# Side-chain replacements in a minibinder for an invasion associated locus B family protein

The target is an invasion associated locus B family protein from Alphaproteobacteria: MKMRFNYAIRFVFTISMAPIIFSEPAVSRERIFVESVDGWETNKTIRENDPSPCQITHSYLDMTDDGSENSIGITRLAGQIIFMISYEKWNWPEGESFKSDLVIADEPIDPTPIWIGKEKVIYCRIPNREITKLSLGRIVIVRFPEGDADFDVSGVKNAIAAMDDCNRLSASK

The starting binder has 64 residues: MEELVNLYVDTHNMIYLAYKDGDISDEEFEEDVQEIKESLKDDPELARRFAKKLAKRLAKEAAK

Predicted starting complex, target first:
């Protein structure tokens, strides 16, 4: 029982004091807002010499918990979708991976994804052959050993189309 | 560039681990890796940095 709630508690547990000290690091990158579609923002991240692929983000407050912000990020890398979940109170150890099912439209992604955690973020890949499941989902569920965590991805179908258009226009020189 | 290189390396590692665990077939592994190779075709600097960092990661894994 405690192990189930460790992942859920990590998901919702607070280290909120750290952002208060965050005053002004050297800015190493800029996010450029491109558009908003169905509750998702399309952005580009630009470092001086390194254009990055377009990404979409969807952020909302989880009022069923402590009102902390959930953030879902998606980018396409090659033919793969990189699916990212961010929670301000997470502190994942770097260099470790774990397996947990990602359930979309009542079906788990096959094979069970391998997730990488770093600080406030976990991310996995969704193979191209499984991407259409994501377009059908309103809620995705990550099945941690300690309990399920659900995330709202409403509007993601049109947002992915906007992200792909962003990448196409950036490449069409 | 360094963050994009890291994302490519992490993505390859996720594919390799799925293959090593038996979760994807030889055909699926080759297909997924080929998609990475195709996306790197037109960016030789990114490809060079990817290959270098991947080799470092593999050497570190072999030392464990």
């Amino acid at each position: 029982m405690k192990m189930r709630f460790n992942y859920a508690i990590r998901f919702v547990f607070t280290i909120s004091m750290a952002p208060i000290i965050f005053s002004e690091p050297a800015v190493s990158r800029e996010r450029i807002f491109v558009e908003s579609v169905d509750g998702w923002e399309t952005n580009k991240t630009i470092r001086e010499n390194d254009p990055s692929p377009c990404q979409i983000t969807h952020s909302y407050l989880d009022m069923t918990d402590d009102g902390s912000e959930n953030s879902i990020g998606i980018t396409r890398l090659a033919g793969q979708i990189i699916f990212m979940i961010s929670y301000e109170k997470w502190n994942w150890p770097e260099g470790e991976s774990f397996k947990s099912d990602l359930v979309i439209a009542d079906e788990p992604i096959d094979p069970t994804p391998i997730w990488i955690g770093k600080e406030k973020v976990i991310y996995c890949r969704i193979p191209n052959r499984e991407i259409t499941k994501l377009s059908l989902g309103r809620i995705v569920i990550v099945r941690f050993p300690e309990g399920d965590a659900d995330f709202d991805v409403s509007g993601v179908k049109n947002a992915i189309a906007a992200m792909d258009d962003c990448n196409r226009l950036s490449a069409s020189k | 560039m360094e963050e994009l290189v890291n994302l490519y390396v992490d993505t390859h590692n996720m594919i390799y681990l799925a293959y090593k665990d038996g979760d994807i077939s030889d055909e699926e592994f080759e297909e997924d890796v080929q998609e990475i190779k195709e996306s790197l075709k037109d960016d030789p600097e990114l490809a060079r940095r990817f290959a270098k960092k991947l080799a470092k990661r593999l050497a570190k894994e072999a030392a464990k």

Binder helix 1 lies across the target's strands, meeting L77, I114, I116 and the stretch from Y123 to R125. Acidic binder residues, from the end of that helix through helix 2, pair with target K99, R125 and R129. The binder's N-terminus sits by the target loop containing D50 and P53.

Nothing here is measured in a lab: the structures and the effect of each replacement are computational predictions.

## Trial 1: D23W

Binder D23, in the loop after helix 1, forms a salt bridge with target K99 and rests against P111. With tryptophan here, the design is predicted to bind worse than the start. It cannot be placed reliably on the target, so its contacts are unknown. Lost charge, added bulk or both could be responsible.

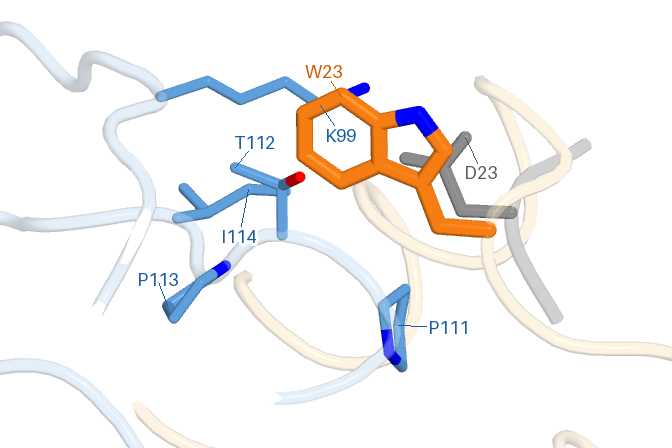
D23W, laid onto the earlier design's pose near target K99 and P111, with the old side chain gray, the new one orange and target residues blue. In every panel, a dashed line is a polar contact in that particular model; some don't hold up in repeat predictions, and the text doesn't count them.

## Trial 2: D23N

Asparagine keeps roughly the shape of the aspartate beside target K99 and P111, but is neutral. Predicted binding is reduced, again without a trustworthy pose. Since so modest a replacement also costs something, the missing charge is a likelier common cause than bulk.

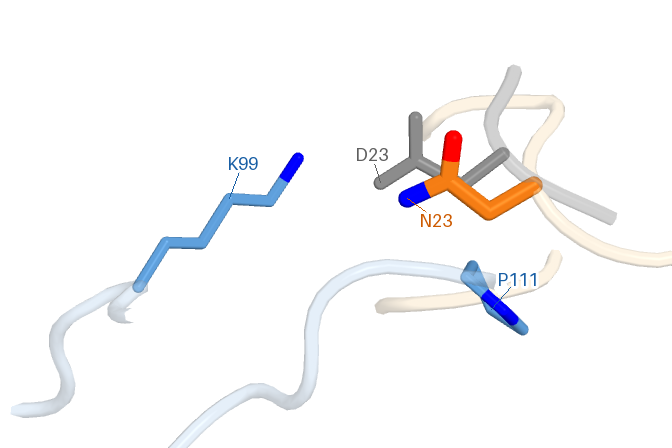
D23N beside target K99 and P111.

## Trial 3: D23R

Arginine reverses the charge of the same binder residue, the partner of target K99. This variant is predicted to bind worse, and its placement is uncertain. Repulsion from the lysine may contribute, but losing the carboxylate would account for tryptophan, asparagine and arginine alike. The start remains the current lead.

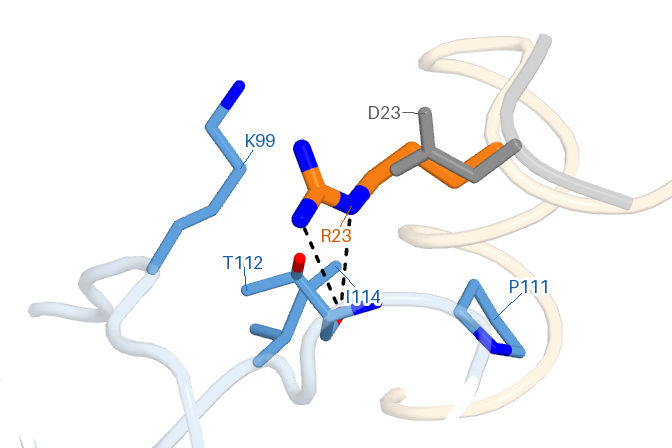
D23R with target K99, P111, T112 and I114.

## Trial 4: D43Y

Binder D43 lies in the loop between helices 2 and 3, with no consistent target contact. Predicted binding is greatly improved by tyrosine, and this variant becomes the current lead. Y43 lies against target N49, D50 and P51. Aromatic rings sit well on proline, and removing a negative charge near target D50 may also help.

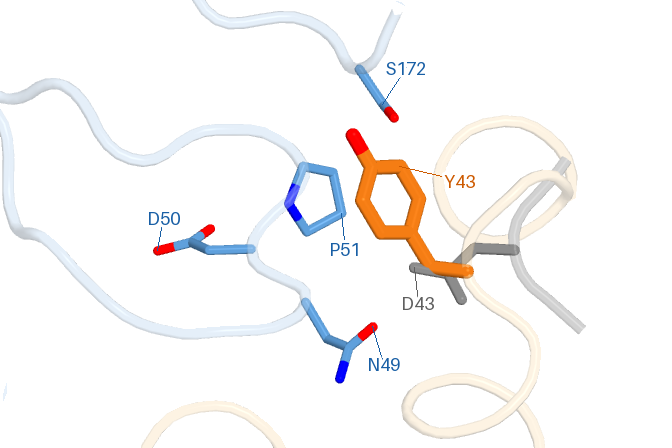
D43Y with target N49, D50 and P51.

## Trial 5: D10S

On helix 1, binder D10 touches target I116 and Y123 and hydrogen bonds to the tyrosine. Serine leaves predicted binding essentially unchanged, so the current lead keeps D10. S10 loses I116 but still contacts and hydrogen bonds to Y123, which suggests that a small polar group is enough here.

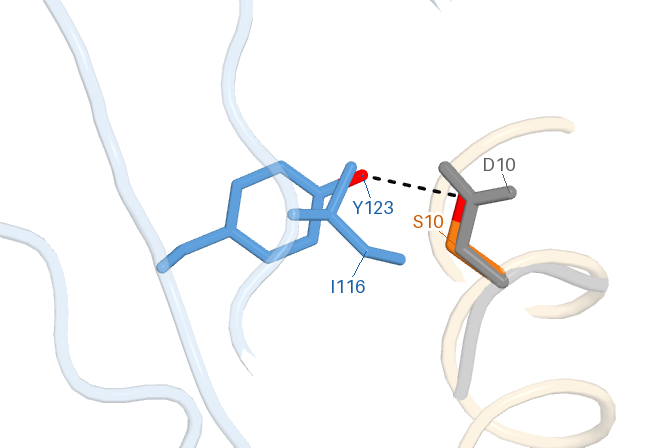
D10S next to target I116 and Y123.

## Trial 6: L46A

Binder L46 reaches from helix 3 to target P51. The alanine variant is predicted to bind worse and is set aside. A46 only grazes target N49, while binder E3 gains a contact with target E24. A methyl group is probably too short to cover the proline as leucine does.

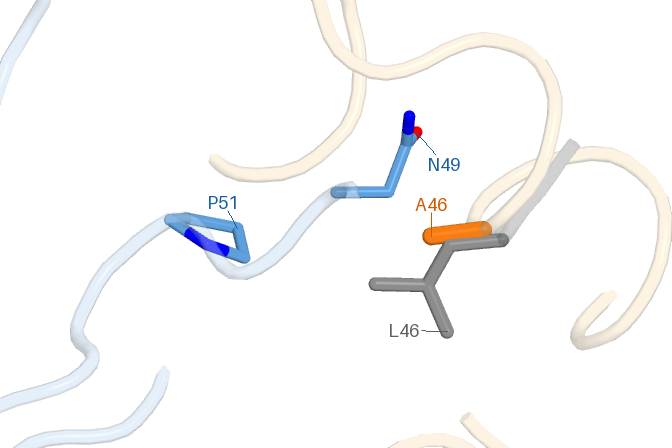
L46A near target N49 and P51.

## Trial 7: I15A and L17K

Both positions are on helix 1, where I15 leans on target R125 and L17 on target I114. Together the replacements make little difference to predicted binding, and neither is kept. The binder shifts, leaving A15 scarcely in reach of R125, while K17 still meets I114. Lysine's methylene chain can plausibly stand in for leucine, though the shift makes either position hard to read alone.

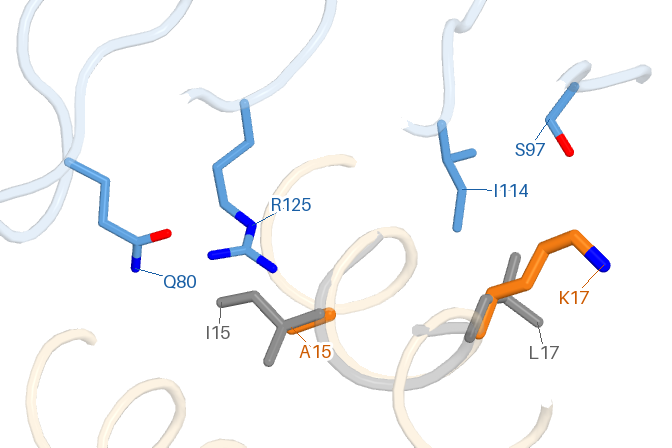
I15A and L17K with target Q80, S97, I114 and R125.

## Trial 8: A18Q and S39A

Binder A18, on helix 1, only brushes target I114 and R125, while S39, on helix 2, sits against target A78. The pair is predicted to bind far better, and both replacements join Y43 in the current lead.

Q18 reaches target P111 and I114 and hydrogen bonds to R125 and the backbone of T112. A39 keeps the A78 contact. Elsewhere, binder D23 leaves target P111, and Y43 leaves N49 and D50. Glutamine filling a gap lined with polar partners is an attractive explanation, but S39A may contribute too, since alanine favors helices and suits a nonpolar neighbor.

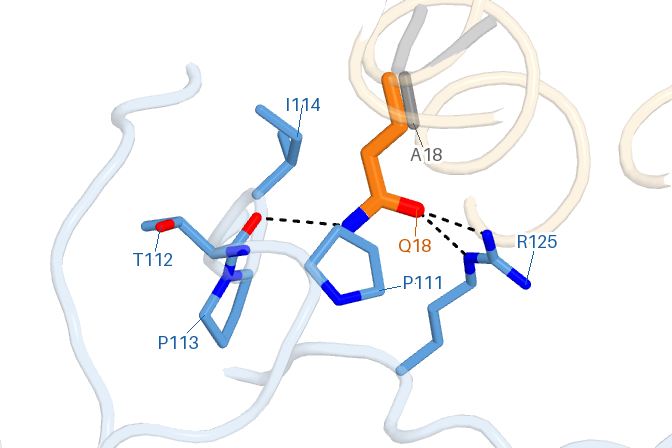
A18Q among target P111, T112, I114 and R125.

## Trial 9: Q18F

Phenylalanine replaces the glutamine that contacts target P111 and I114 and hydrogen bonds to T112 and R125. Predicted binding is sharply reduced, so Q18 stays. No dependable pose emerges. The ring cannot make the amide's hydrogen bonds and may be too bulky for the space.

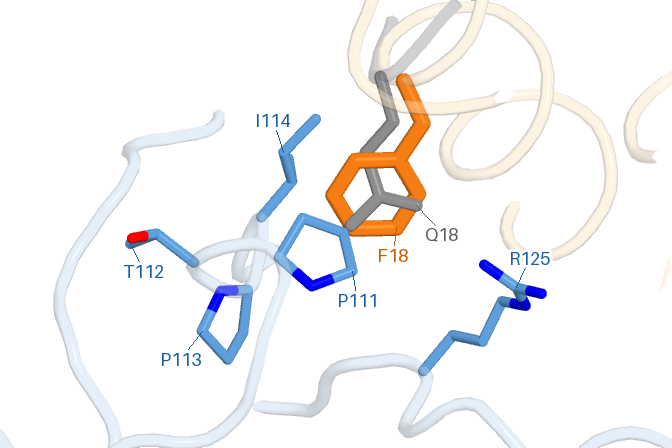
Q18F with target P111, T112, I114 and R125.

## Trial 10: Q18E and D21E

Binder Q18, the partner of target T112 and R125, becomes an acid, while D21, paired with target K99 at the end of helix 1, lengthens by a methylene. This combination is predicted to bind worse than the current lead and is dropped.

E21 keeps the K99 salt bridge. E18 touches I114 and forms a salt bridge with R125, but loses P111 and the T112 backbone bond. Among other adjustments, binder M14 loses target I114. Unlike glutamine, a charged glutamate cannot donate a hydrogen bond, which could explain the result, although D21E may share the blame.

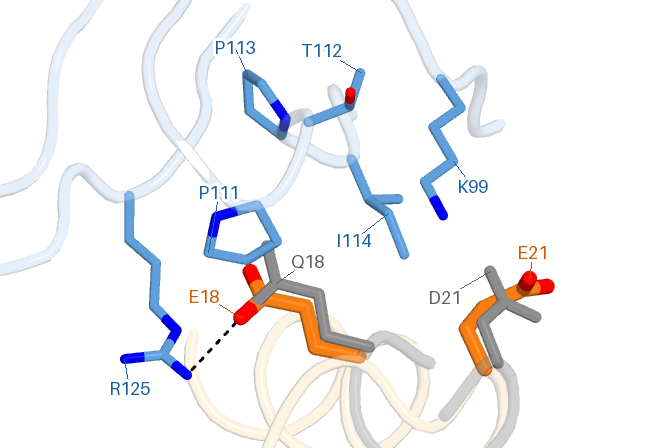
Q18E and D21E with target K99, T112, I114 and R125.

## Trial 11: L4V and L7F

Early in helix 1 of the current lead, L4 contacts target P51 and S52, and L7 contacts L77 and Y123. Predicted binding stays about level, and both leucines are retained. V4 meets target R47 and D50 instead, F7 meets M84 and Y123, and binder E3 gains a salt bridge with R47. This end of the interface seems to accept more than one hydrophobic arrangement.

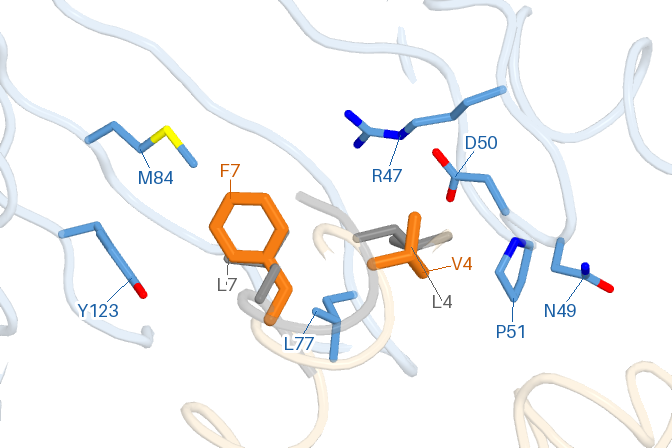
L4V and L7F with target R47, D50, P51, L77, M84 and Y123.

## Trial 12: I24D

Binder I24, in the loop after helix 1, rests on target P111. With aspartate, the design is predicted to bind far worse, so I24 remains. D24 gives up the proline and forms salt bridges with target R125 and R129. These apparently do not repay the lost hydrophobic contact, perhaps because a carboxylate is costly to desolvate and this part of the binder is already rich in acids.

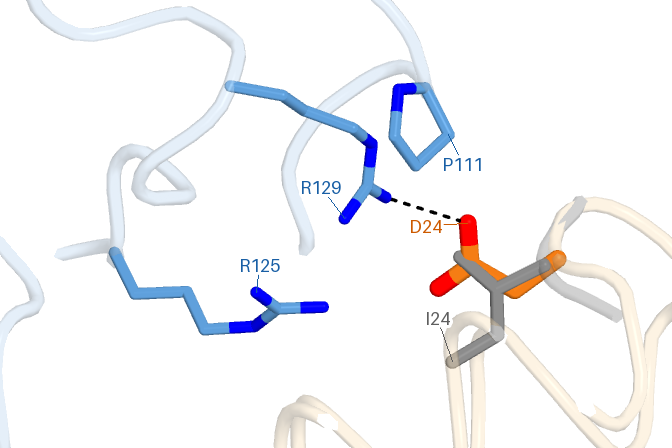
I24D with target P111, R125 and R129.

## Trial 13: N13M

On helix 1, binder N13 makes only glancing contact with target I116. Predicted binding is improved with methionine, which is carried into the current lead. M13 has no persistent contact with the target, so the contacts do not explain the gain. Methionine's greater helix propensity is one possible cause.

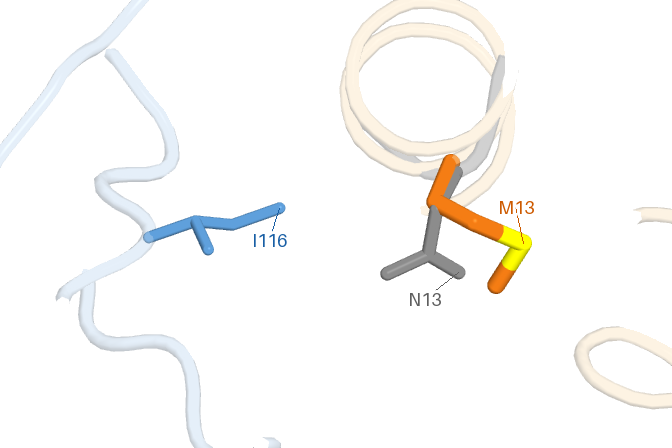
N13M near target I116.

## Trial 14: E35N

Binder E35, on helix 2, lies against target A78 in the current lead. The shorter, neutral asparagine leaves predicted binding about the same and is not adopted. N35 also touches A78, so this contact appears not to depend on charge.

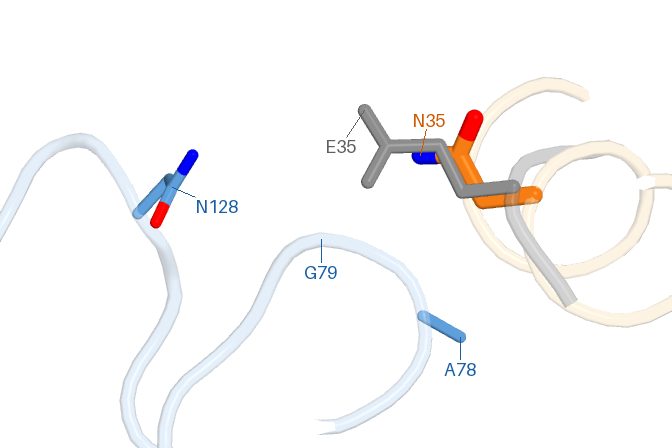
E35N with target A78, G79 and N128.

## Trial 15: D32M and Y43F

Binder D32, on helix 2, forms a salt bridge with target R125, and loop residue Y43 covers target P51. There is no appreciable change in predicted binding, and the current lead stands. M32 lies along R125, F43 stays on P51, and binder E35 loses target A78. Nonpolar contact with the arginine may substitute for the charge pair, and the ring at 43 probably matters more than its hydroxyl.

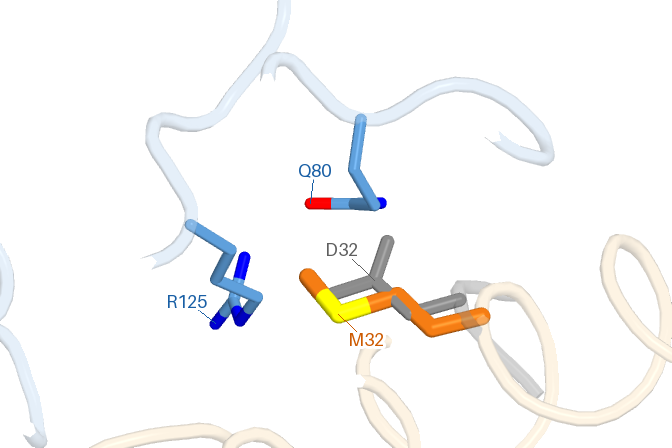
D32M beside target Q80 and R125.

## Trial 16: M14V

From the middle of helix 1, binder M14 reaches target I114, I116, Y123, C124 and R125. The valine variant is predicted to bind worse, so methionine is kept. V14 retains only I116 and R125, and binder Q18 loses its bond to the target T112 backbone. A short, branched side chain probably cannot spread across these strands as flexible methionine does.

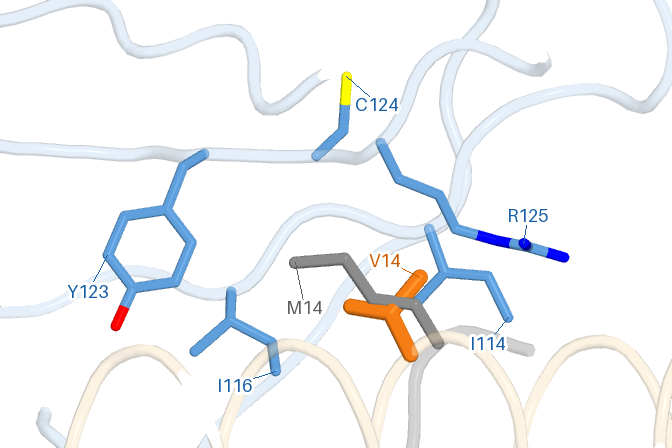
M14V against target I114, I116, Y123, C124 and R125.

## Trial 17: T11I and Q18A

On helix 1, binder T11 touches target I82, while Q18 contacts I114 and hydrogen bonds to T112 and R125. Predicted binding is reduced, and neither replacement is kept. I11 reaches target L77 as well as I82, but A18 loses the hydrogen bonds and only skims I114. Contacts also rearrange around target P51 and A78. The result fits a useful role for glutamine at 18, although T11I could carry its own cost.

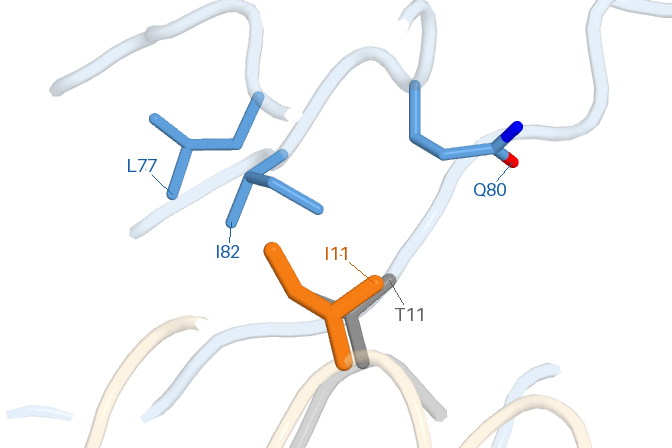
T11I with target L77, Q80 and I82.

## Trial 18: D21N

Asparagine removes the charge that binder D21 offers to target K99. Predicted binding is effectively unchanged, and D21 stays in the current lead. N21 has only marginal contact with K99 and I114, and binder E28 loses its salt bridge to target R129. The charge at 21 thus looks dispensable, possibly because binder D23 still pairs with the same lysine.

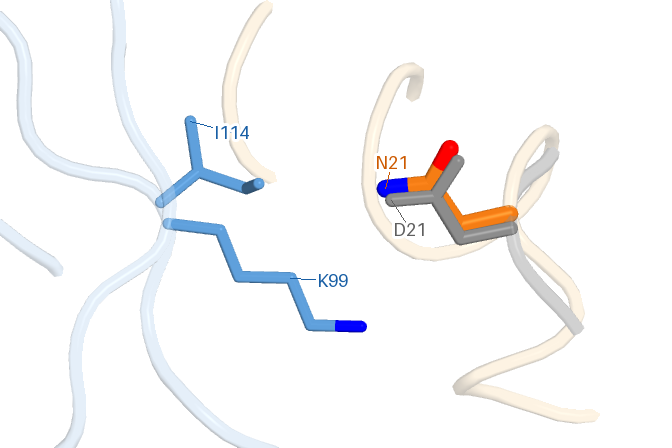
D21N near target K99 and I114.

## Trial 19: Y8W

Binder Y8, on helix 1, sits against target L77. With tryptophan the design is predicted to bind about as well, so tyrosine is retained. W8 spans target P51, L77 and A78, but binder L4 moves from P51 and S52 to R47 and D50, and M14 loses I114. The larger ring may simply trade some contacts for others.

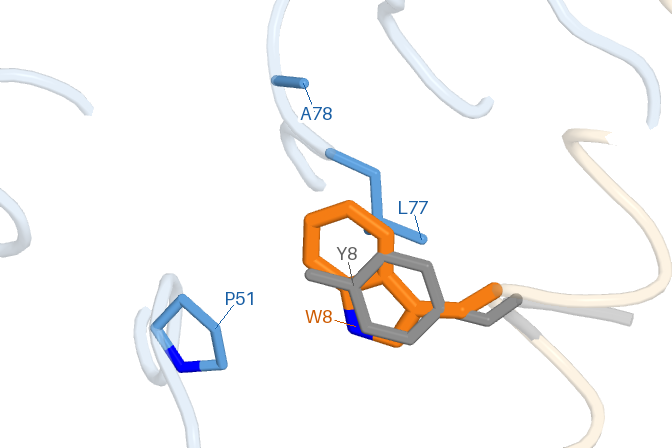
Y8W with target P51, L77 and A78.

## The best design and what the target wants

The best design of the series carries N13M, A18Q, S39A and D43Y, and is predicted to bind far better than the start, with a confidently modelled interface.

Its sequence is: MEELVNLYVDTHMMIYLQYKDGDISDEEFEEDVQEIKEALKDYPELARRFAKKLAKRLAKEAAK

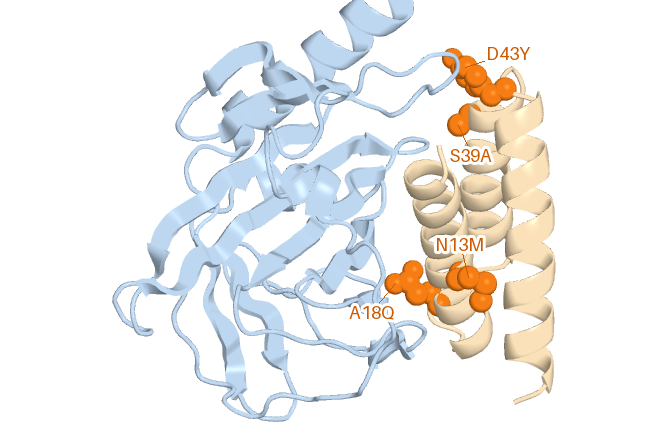
The whole final complex, with the target pale blue, the binder pale orange and the side chains that differ from the start as orange spheres.

At the center of the site, the predictions favor a long, flexible hydrophobic residue at binder position 14, where methionine spans target I114, I116 and Y123 to R125. Beside it they favor glutamine at 18, whose amide reaches both R125 and the T112 backbone, though its gain is seen only together with alanine at 39. Methionine is preferred to asparagine at 13, for reasons the contacts do not show.

On either side, the favored designs cover a target proline with nonpolar surface: binder I24 on P111, and an aromatic ring at 43 together with L46 on P51. They also keep aspartate at 23, facing target K99. The charges at binder positions 10, 21, 32 and 35 look negotiable, and positions 4, 7, 8, 15 and 17 tolerate the replacements tried, some only tested in pairs.

The predictions argue against removing the acid at 23, shortening 14 or 46, putting phenylalanine at 18, or exchanging the hydrophobic residue at 24 for aspartate, even though that creates new salt bridges.